The binder covers a patch of a bacterial YopX domain-containing protein where an exposed tyrosine, in an acidic loop, lies between a strand edge and a helical face bearing both hydrophobic residues and lysines. All effects on binding described here, like the structures, are computed rather than measured.

Target sequence: MEKIIKHSGEKFKIRHYFDADVKKSIVDPDTGEIYERRLGDIEGIEIYSSTGELLGSFDYVDFENNKLIKKVIGQIY

Starting antibody Fv: VH: EVQLVQSGAEVKKPGESLKISCKGSGYTFTDSRIGWVRQMPGKGLEWMGFIYPEDSRTNYAPSFQGQVTISADKSISTAYLQWSSLKASDTAMYYCARRGSGEDDVLFESWGQGTLVTVSS VL: DIQMTQSPSSLSASVGDRVTITCRASQSILVLLAWYQQKPGKAPKLLIYAADDLQSGVPSRFSGSGSGTDFTLTISSLQPEDFATYYCQQFNSLPLTFGQGTKVEIK

Predicted structure:
Amino acid sequence: MEKIIKHSGEKFKIRHYFDADVKKSIVDPDTGEIYERRLGDIEGIEIYSSTGELLGSFDYVDFENNKLIKKVIGQIY
Amino acid sequence: EVQLVQSGAEVKKPGESLKISCKGSGYTFTDSRIGWVRQMPGKGLEWMGFIYPEDSRTNYAPSFQGQVTISADKSISTAYLQWSSLKASDTAMYYCARRGSGEDDVLFESWGQGTLVTVSS
Amino acid sequence: DIQMTQSPSSLSASVGDRVTITCRASQSILVLLAWYQQKPGKAPKLLIYAADDLQSGVPSRFSGSGSGTDFTLTISSLQPEDFATYYCQQFNSLPLTFGQGTKVEIK
Repeated sequence: MEKIIKHSGEKFKIRHYFDADVKKSIVDPDTGEIYERRLGDIEGIEIYSSTGELLGSFDYVDFENNKLIKKVIGQIY
Repeated sequence: EVQLVQSGAEVKKPGESLKISCKGSGYTFTDSRIGWVRQMPGKGLEWMGFIYPEDSRTNYAPSFQGQVTISADKSISTAYLQWSSLKASDTAMYYCARRGSGEDDVLFESWGQGTLVTVSS
Repeated sequence: DIQMTQSPSSLSASVGDRVTITCRASQSILVLLAWYQQKPGKAPKLLIYAADDLQSGVPSRFSGSGSGTDFTLTISSLQPEDFATYYCQQFNSLPLTFGQGTKVEIK
């Protein structure tokens, strides 16, 4: 699910994502071992520039919260 | 008025099970995430995890994954936190907190009153 | 995980003083930071959302500032009812994490 948010004359694409049962590979800084950490279900947003560049991913910014999304864009742009 | 009402204080022994509750009212229960926060005596706040009540999706902080179970019964607007085998180190105040959804959502705007859990032999 | 470090851990101040509490994130969290007040025996209360947005009903003597890794909560003129512990919290990434808290005592 996607939408466009305009900020300072620029258009930003917001992509809503939901990833079930997410796991992340972690490197132990002391031993160098690679292990898997279960993160669970993750829902968040991705923000893209007008040229399609991924500007950031945010695990806890609600897709529906336009006020917060605009504030985040203001910090990135 | 949004309210989160938690079950009463518990005094338990190590090895016992426990399920505490958080009942939401004044809003559509399935529209908001419910989080659980632990506060050990004299210590700070620790986020334990969230549940999405509509479909019971969960996300746990790593230190709590496998240590507790977060669940919900949307038919009675209630979230739960449970242990299968309590430890003395589980002695703490436990809060539930609501995150709304939509354009005006803010993080942890509404909190339950807390449930004191005491685990001692 | 993003670690949040508050300073000072505690402070004592007189009524009318300007109080500043700092919070530092281990990596950039942009403006994705909240401040809470907790009085003894009570649940935390949200004061400031997204670094600087004052919540409805919170006195205007409270203000927040910062972005990136360094944030401050300021009480412009400390009042007796401001005796509490204050926590910052990041919500940039899961797991959500709190600072260790700052206890404010009134002389």

Numbering runs sequentially along each chain. H: and L: mark the antibody's heavy and light chains, and residues without a prefix belong to the target. Each mutant is compared with the template, the best design so far, which is initially the starting Fv.

The first mutant combines H:F50W, L:Y49N and L:S93G. In CDR-H2, H:Phe50 packs against Tyr60, while framework L:Tyr49 grazes the helical face and L:Ser93 brushes Asp59. The modelled interaction gets much weaker. No reliable pose emerges, so crowding of Tyr60 by the larger tryptophan is only a possibility.

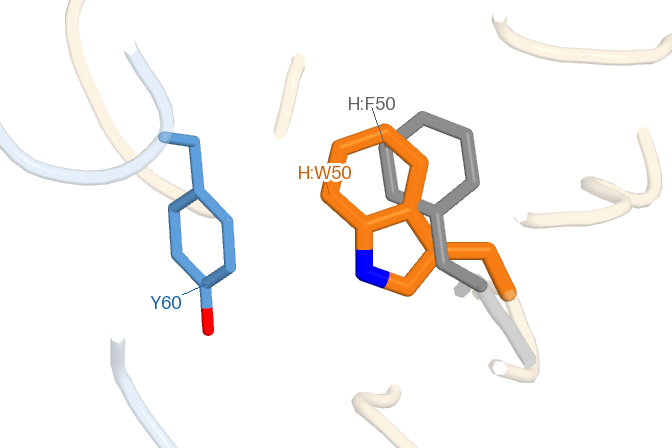
H:F50W beside Tyr60, with the old side chain gray, the new one orange and target residues blue. Here and below, any dashes link polar atoms that lie close in one sampled model; the description keeps to bonds found in a majority of the models.

Next come H:G102S, L:L32F and L:F91I. H:Gly102 skims the acidic loop, L:Leu32 in CDR-L1 nestles among Phe58, Val61, Leu68 and Val72, and L:Phe91 in CDR-L3 touches Tyr60 and Leu68. This mutant ranks far worse. Its placement is uncertain, but reshaping two neighbouring hydrophobic side chains may spoil their fit.

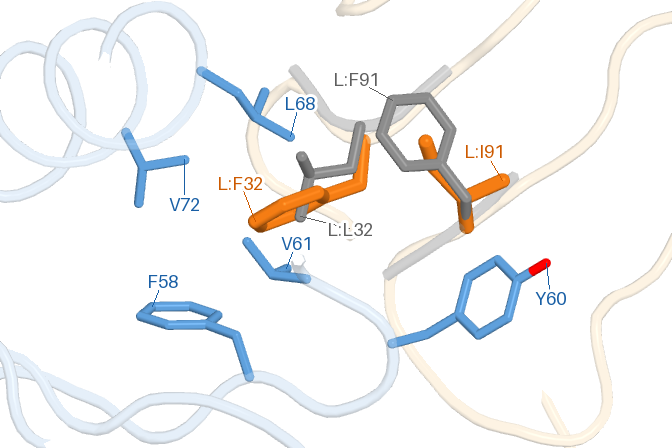
L:L32F and L:F91I with Phe58, Tyr60, Val61, Leu68 and Val72.

H:F108K, L:F91L and L:L96F alter a CDR-H3 residue with no steady target contact and two CDR-L3 residues that lean on Tyr60. The result is a large predicted loss, without a dependable pose. Swapping the ring and the leucine preserves hydrophobicity but perhaps not shape, and the lysine could disturb the antibody itself.

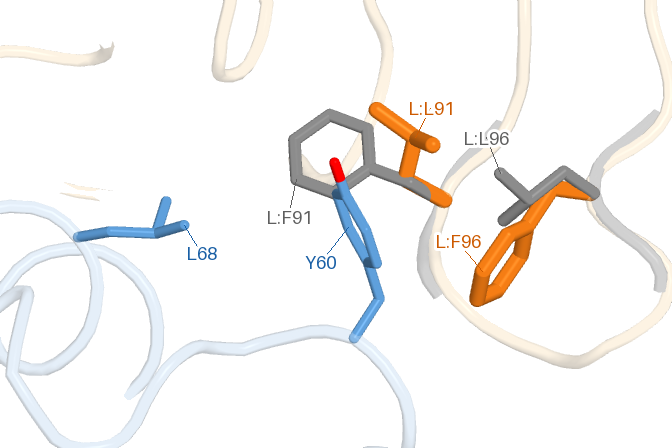
L:F91L and L:L96F near Tyr60 and Leu68.

In CDR-L2, L:D52T and L:D53N replace two aspartates that form salt bridges with Lys71. Together they are predicted to be harmless, though not helpful, and the template stays. Both new side chains hydrogen-bond to Lys71, suggesting that this lysine accepts neutral polar partners as well as charged ones.

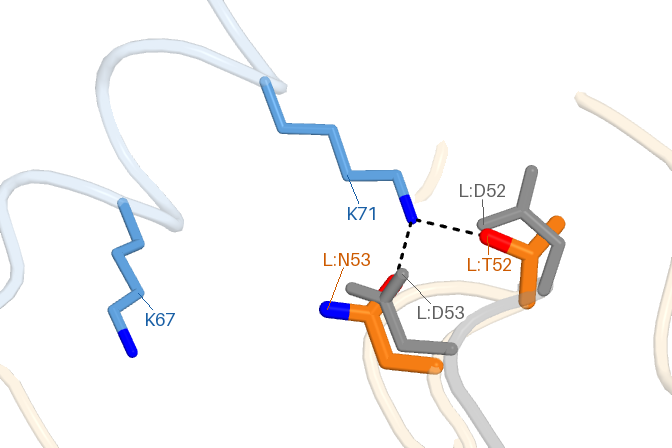
L:D52T and L:D53N with Lys67 and Lys71.

Another mutant carries H:E103D, L:D52E and L:F91W. H:Glu103 lightly touches the stretch from Glu64 to Lys67, L:Asp52 pairs with Lys71, and L:Phe91 meets Tyr60 and Leu68. It is predicted to bind far worse. No trustworthy pose shows why, though with both charges conserved, the bulky tryptophan is a natural suspect.

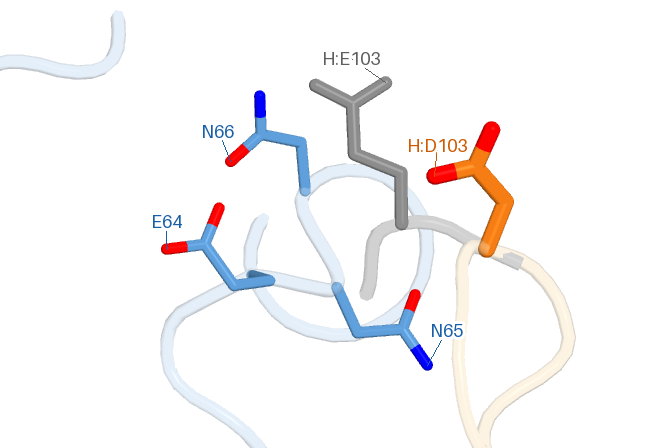
H:E103D near Glu64, Asn65 and Asn66.

H:R99L, H:E103R and L:Y49H change a CDR-H3 arginine that packs on Tyr60 and hydrogen-bonds to its backbone, plus two residues in glancing contact. The mutant ranks worse and cannot be placed with confidence. A leucine side chain cannot make that hydrogen bond, which may contribute.

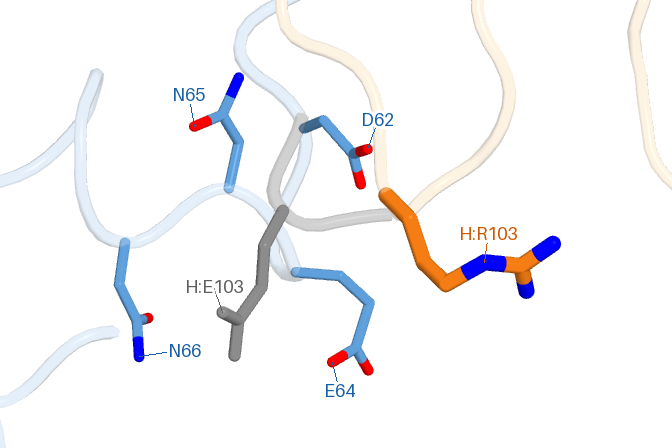
H:E103R near Asp62, Glu64, Asn65 and Asn66.

With H:S101Y, L:L32F and L:F91Y, a serine grazing Asp62 changes along with the leucine and phenylalanine that flank Leu68. A large predicted loss follows. The pose is unresolved, but every replacement adds bulk, possibly more than the surface accommodates.

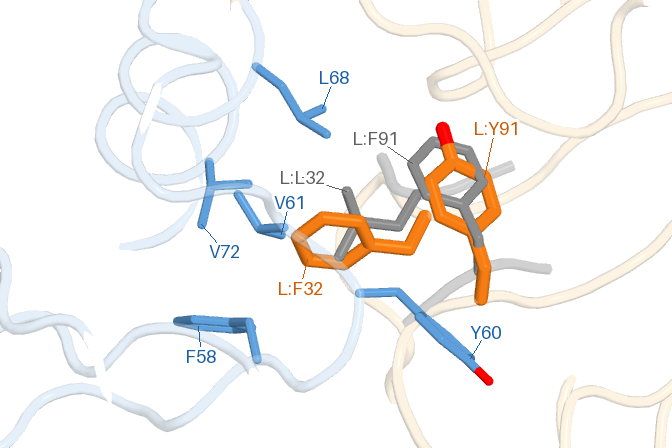
L:L32F and L:F91Y with Phe58, Tyr60, Val61, Leu68 and Val72.

H:N59A and H:S101K replace a CDR-H2 asparagine bonded to the backbone of Leu39 and Asp41, and that same serine near Asp62. The modelled interaction gets stronger, and both replacements enter the template. Neither new residue makes a firm contact, but H:Tyr52 now hydrogen-bonds to the Glu43 backbone, H:Tyr60 pairs backbones with Leu39, and H:Pro62 packs on Leu39. Alanine may let the chain settle against the strand, while lysine may complement the acidic loop from a distance.

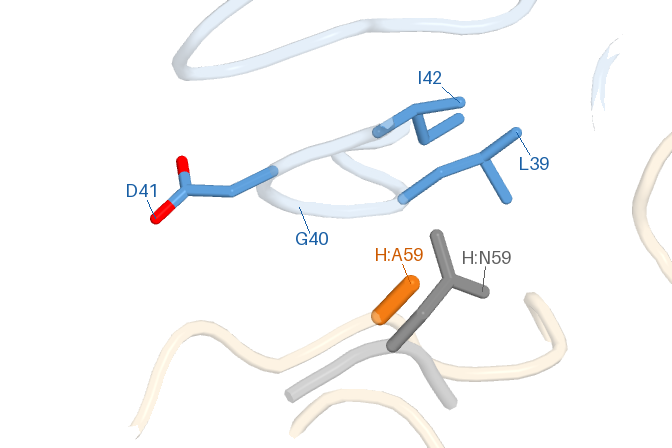
H:N59A alongside Leu39, Gly40, Asp41 and Ile42.

The next set is L:A50V, L:D52Y and L:F91S. L:Ala50 lies against Lys71 and hydrogen-bonds to it through its backbone, L:Asp52 supplies a salt bridge there, and L:Phe91 touches Tyr60. This ranks far worse, with no convincing pose. Larger side chains may crowd Lys71, although the serine cannot be ruled out.

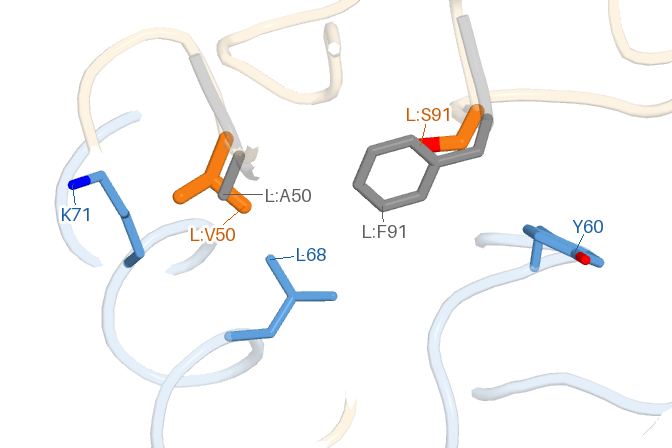
L:A50V and L:F91S with Tyr60, Leu68 and Lys71.

H:Y52M, L:F91T and L:S93H act on residues that respectively bond to Glu43, pack against Tyr60 and brush Asp59. Predicted binding is about unchanged, so the template is kept. Methionine touches Glu43 without the hydrogen bond, threonine still reaches Tyr60, and histidine gains a hydrogen bond to Asp59. Gains and losses may cancel, but in this setting L:91 does not need an aromatic ring.

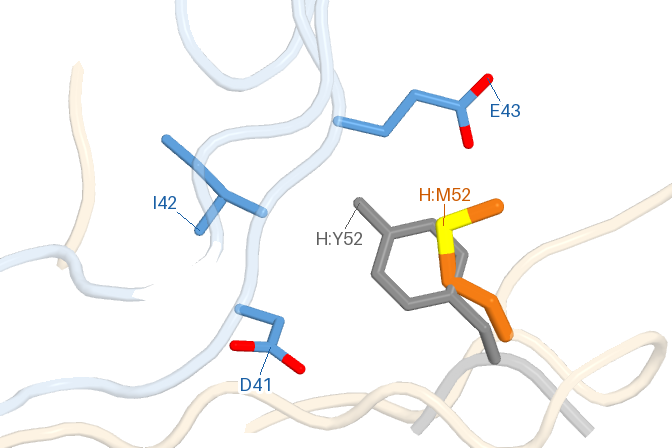
H:Y52M beside Asp41, Ile42 and Glu43.

Within CDR-H2 come H:Y52R, H:R57G and H:T58N. H:Tyr52 contacts Glu43, H:Arg57 forms a salt bridge with Glu43 and rests on Phe18 and Asp41, and H:Thr58 pairs backbones with Asp41. The mutant is predicted to bind far better and becomes the template. H:Arg52 takes over the contacts with Phe18 and Glu43 and bonds to the Asp41 backbone. H:Asn58 keeps the backbone pairing and adds hydrogen bonds with Arg38 and Asp41, while H:Arg33 also reaches Glu43. The arginine has effectively moved, and glycine may make room for it, although no replacement is tested alone.

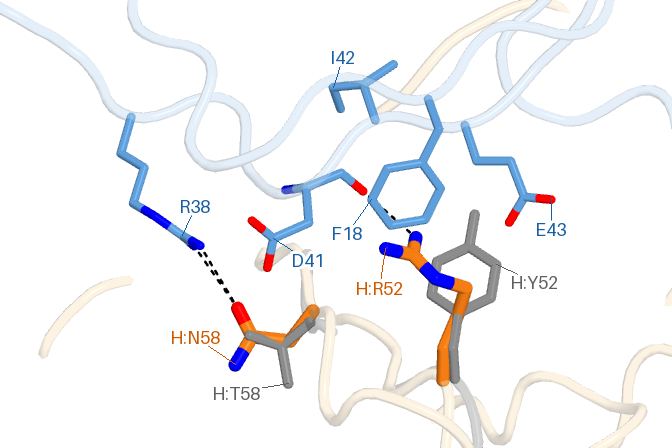
H:Y52R and H:T58N with Phe18, Arg38, Asp41, Ile42 and Glu43.

H:F50L, H:V106T and H:F108H follow. H:Phe50 packs on Tyr60, H:Val106 has no lasting target contact, and H:Phe108 only skims Tyr60. The combination is a predicted gain and is carried forward. Leucine still touches Tyr60, and the other two make no steady contact. H:Arg33 switches its salt bridge from Glu43 to Asp62, and L:Asn92 pairs backbones with Asp59, though H:Arg52 and H:Gly102 lose hydrogen bonds. The benefit may be indirect, a resettling around Tyr60.

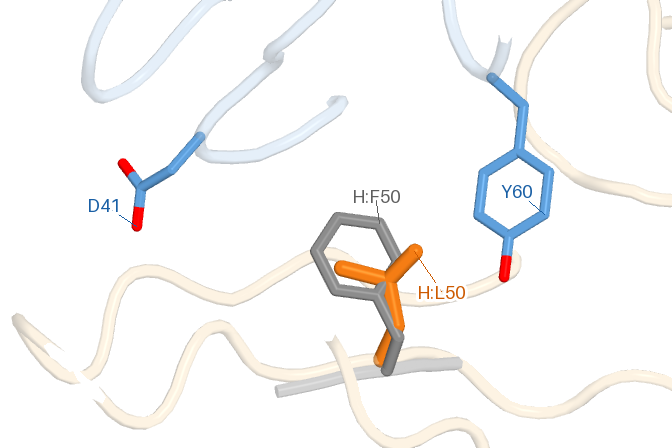
H:F50L near Asp41 and Tyr60.

In the mutant with H:D105Q, L:L32M and L:F91I, the old residues make a salt bridge with Lys67, fill the hydrophobic patch around Leu68, and touch Tyr60. The modelled interaction gets much weaker. With no reliable pose, lost charge pairing and altered packing are both plausible causes.

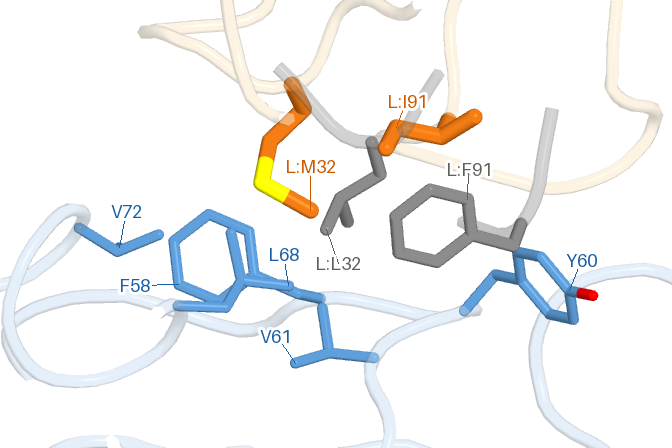
L:L32M and L:F91I with Phe58, Tyr60, Val61, Leu68 and Val72.

H:S56Y, H:A59V and H:D104Y enlarge a serine with no steady contact, the alanine skimming the strand edge, and an aspartate barely reaching Asn65. They are jointly predicted to be harmful. Neither tyrosine finds a steady partner. Valine packs on Ile42, but H:Asn58 loses its bonds to Asp41, and H:Arg33 its salt bridge with Asp62. A branched side chain may push the backbones apart, consistent with the earlier move from asparagine to the smaller alanine.

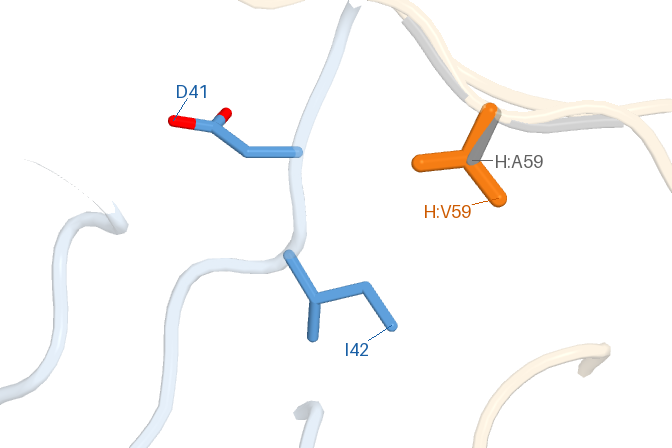
H:A59V near Asp41 and Ile42, with the old binder laid onto the new pose.

H:D105Y, L:L32F and L:D53Y put rings in place of the aspartates paired with Lys67 and Lys71 and the leucine in the hydrophobic patch. This mutant ranks far worse. Phenylalanine keeps the leucine's partners, and the tyrosines lie against the lysines, with H:Tyr105 also bonding to the Lys67 backbone. However, both salt bridges vanish, as does the packing of L:Leu30 on Gln75 and L:Ala50 on Lys71. Since neutral residues were tolerated beside Lys71, bulk probably matters alongside charge.

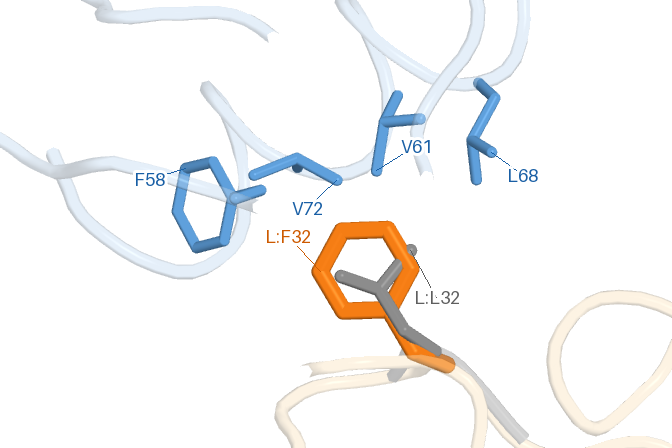
L:L32F among Phe58, Val61, Leu68 and Val72.

H:R52S and L:L30M replace the arginine engaging Phe18 and Glu43 and a CDR-L1 leucine touching Phe58, Gln75 and Ile76. The pair is predicted to bind worse. Methionine retains the leucine's partners, whereas serine hardly reaches Glu43, making the missing arginine the likelier cause.

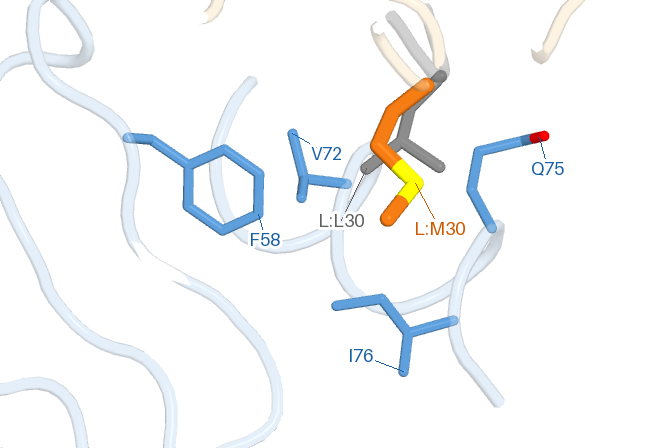
L:L30M with Phe58, Val72, Gln75 and Ile76.

The best design overall carries H:F50L, H:Y52R, H:R57G, H:T58N, H:N59A, H:S101K, H:V106T and H:F108H, with the light chain unchanged. It ranks far better than the start, and its interface is predicted with confidence. In this model H:Lys101 also forms a salt bridge with Glu64.

Final sequence: VH: EVQLVQSGAEVKKPGESLKISCKGSGYTFTDSRIGWVRQMPGKGLEWMGLIRPEDSGNAYAPSFQGQVTISADKSISTAYLQWSSLKASDTAMYYCARRGKGEDDTLHESWGQGTLVTVSS VL: DIQMTQSPSSLSASVGDRVTITCRASQSILVLLAWYQQKPGKAPKLLIYAADDLQSGVPSRFSGSGSGTDFTLTISSLQPEDFATYYCQQFNSLPLTFGQGTKVEIK

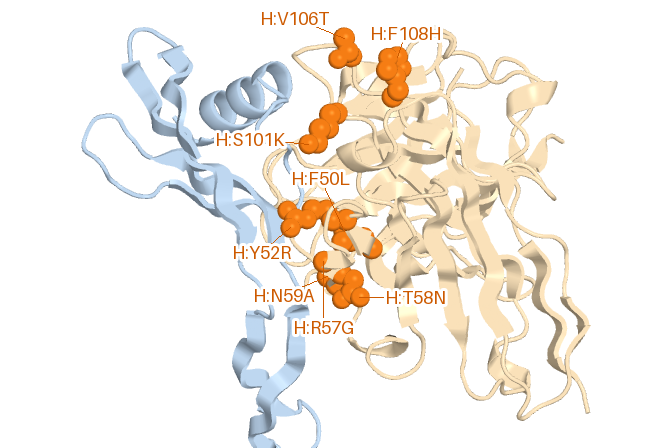
The final complex, with the target pale blue, the binder pale orange and side chains that differ from the start as orange spheres.

For this target, the predictions favor surrounding Tyr60 with hydrophobic side chains at H:50, L:91 and L:96, backed by arginines at H:33 and H:99. Along the strand edge, they favor arginine at H:52 against Phe18 and Glu43, accompanied by glycine at H:57, backbone pairing between H:Asn58 and Asp41, and a small residue at H:59. Positive charges at H:33 and H:101 suit Asp62 and Glu64. On the helical side, leucines at L:30 and L:32 cover the hydrophobic patch, aspartate at H:105 meets Lys67, and compact acidic or neutral polar residues at L:52 and L:53 serve Lys71.

The models argue against added bulk at H:59 or around the lysines, and against shortening H:Arg52. They also counsel caution at L:32 and L:91, where every mutant but the one carrying L:F91T is a large predicted loss, although other replacements always came along and may share the blame.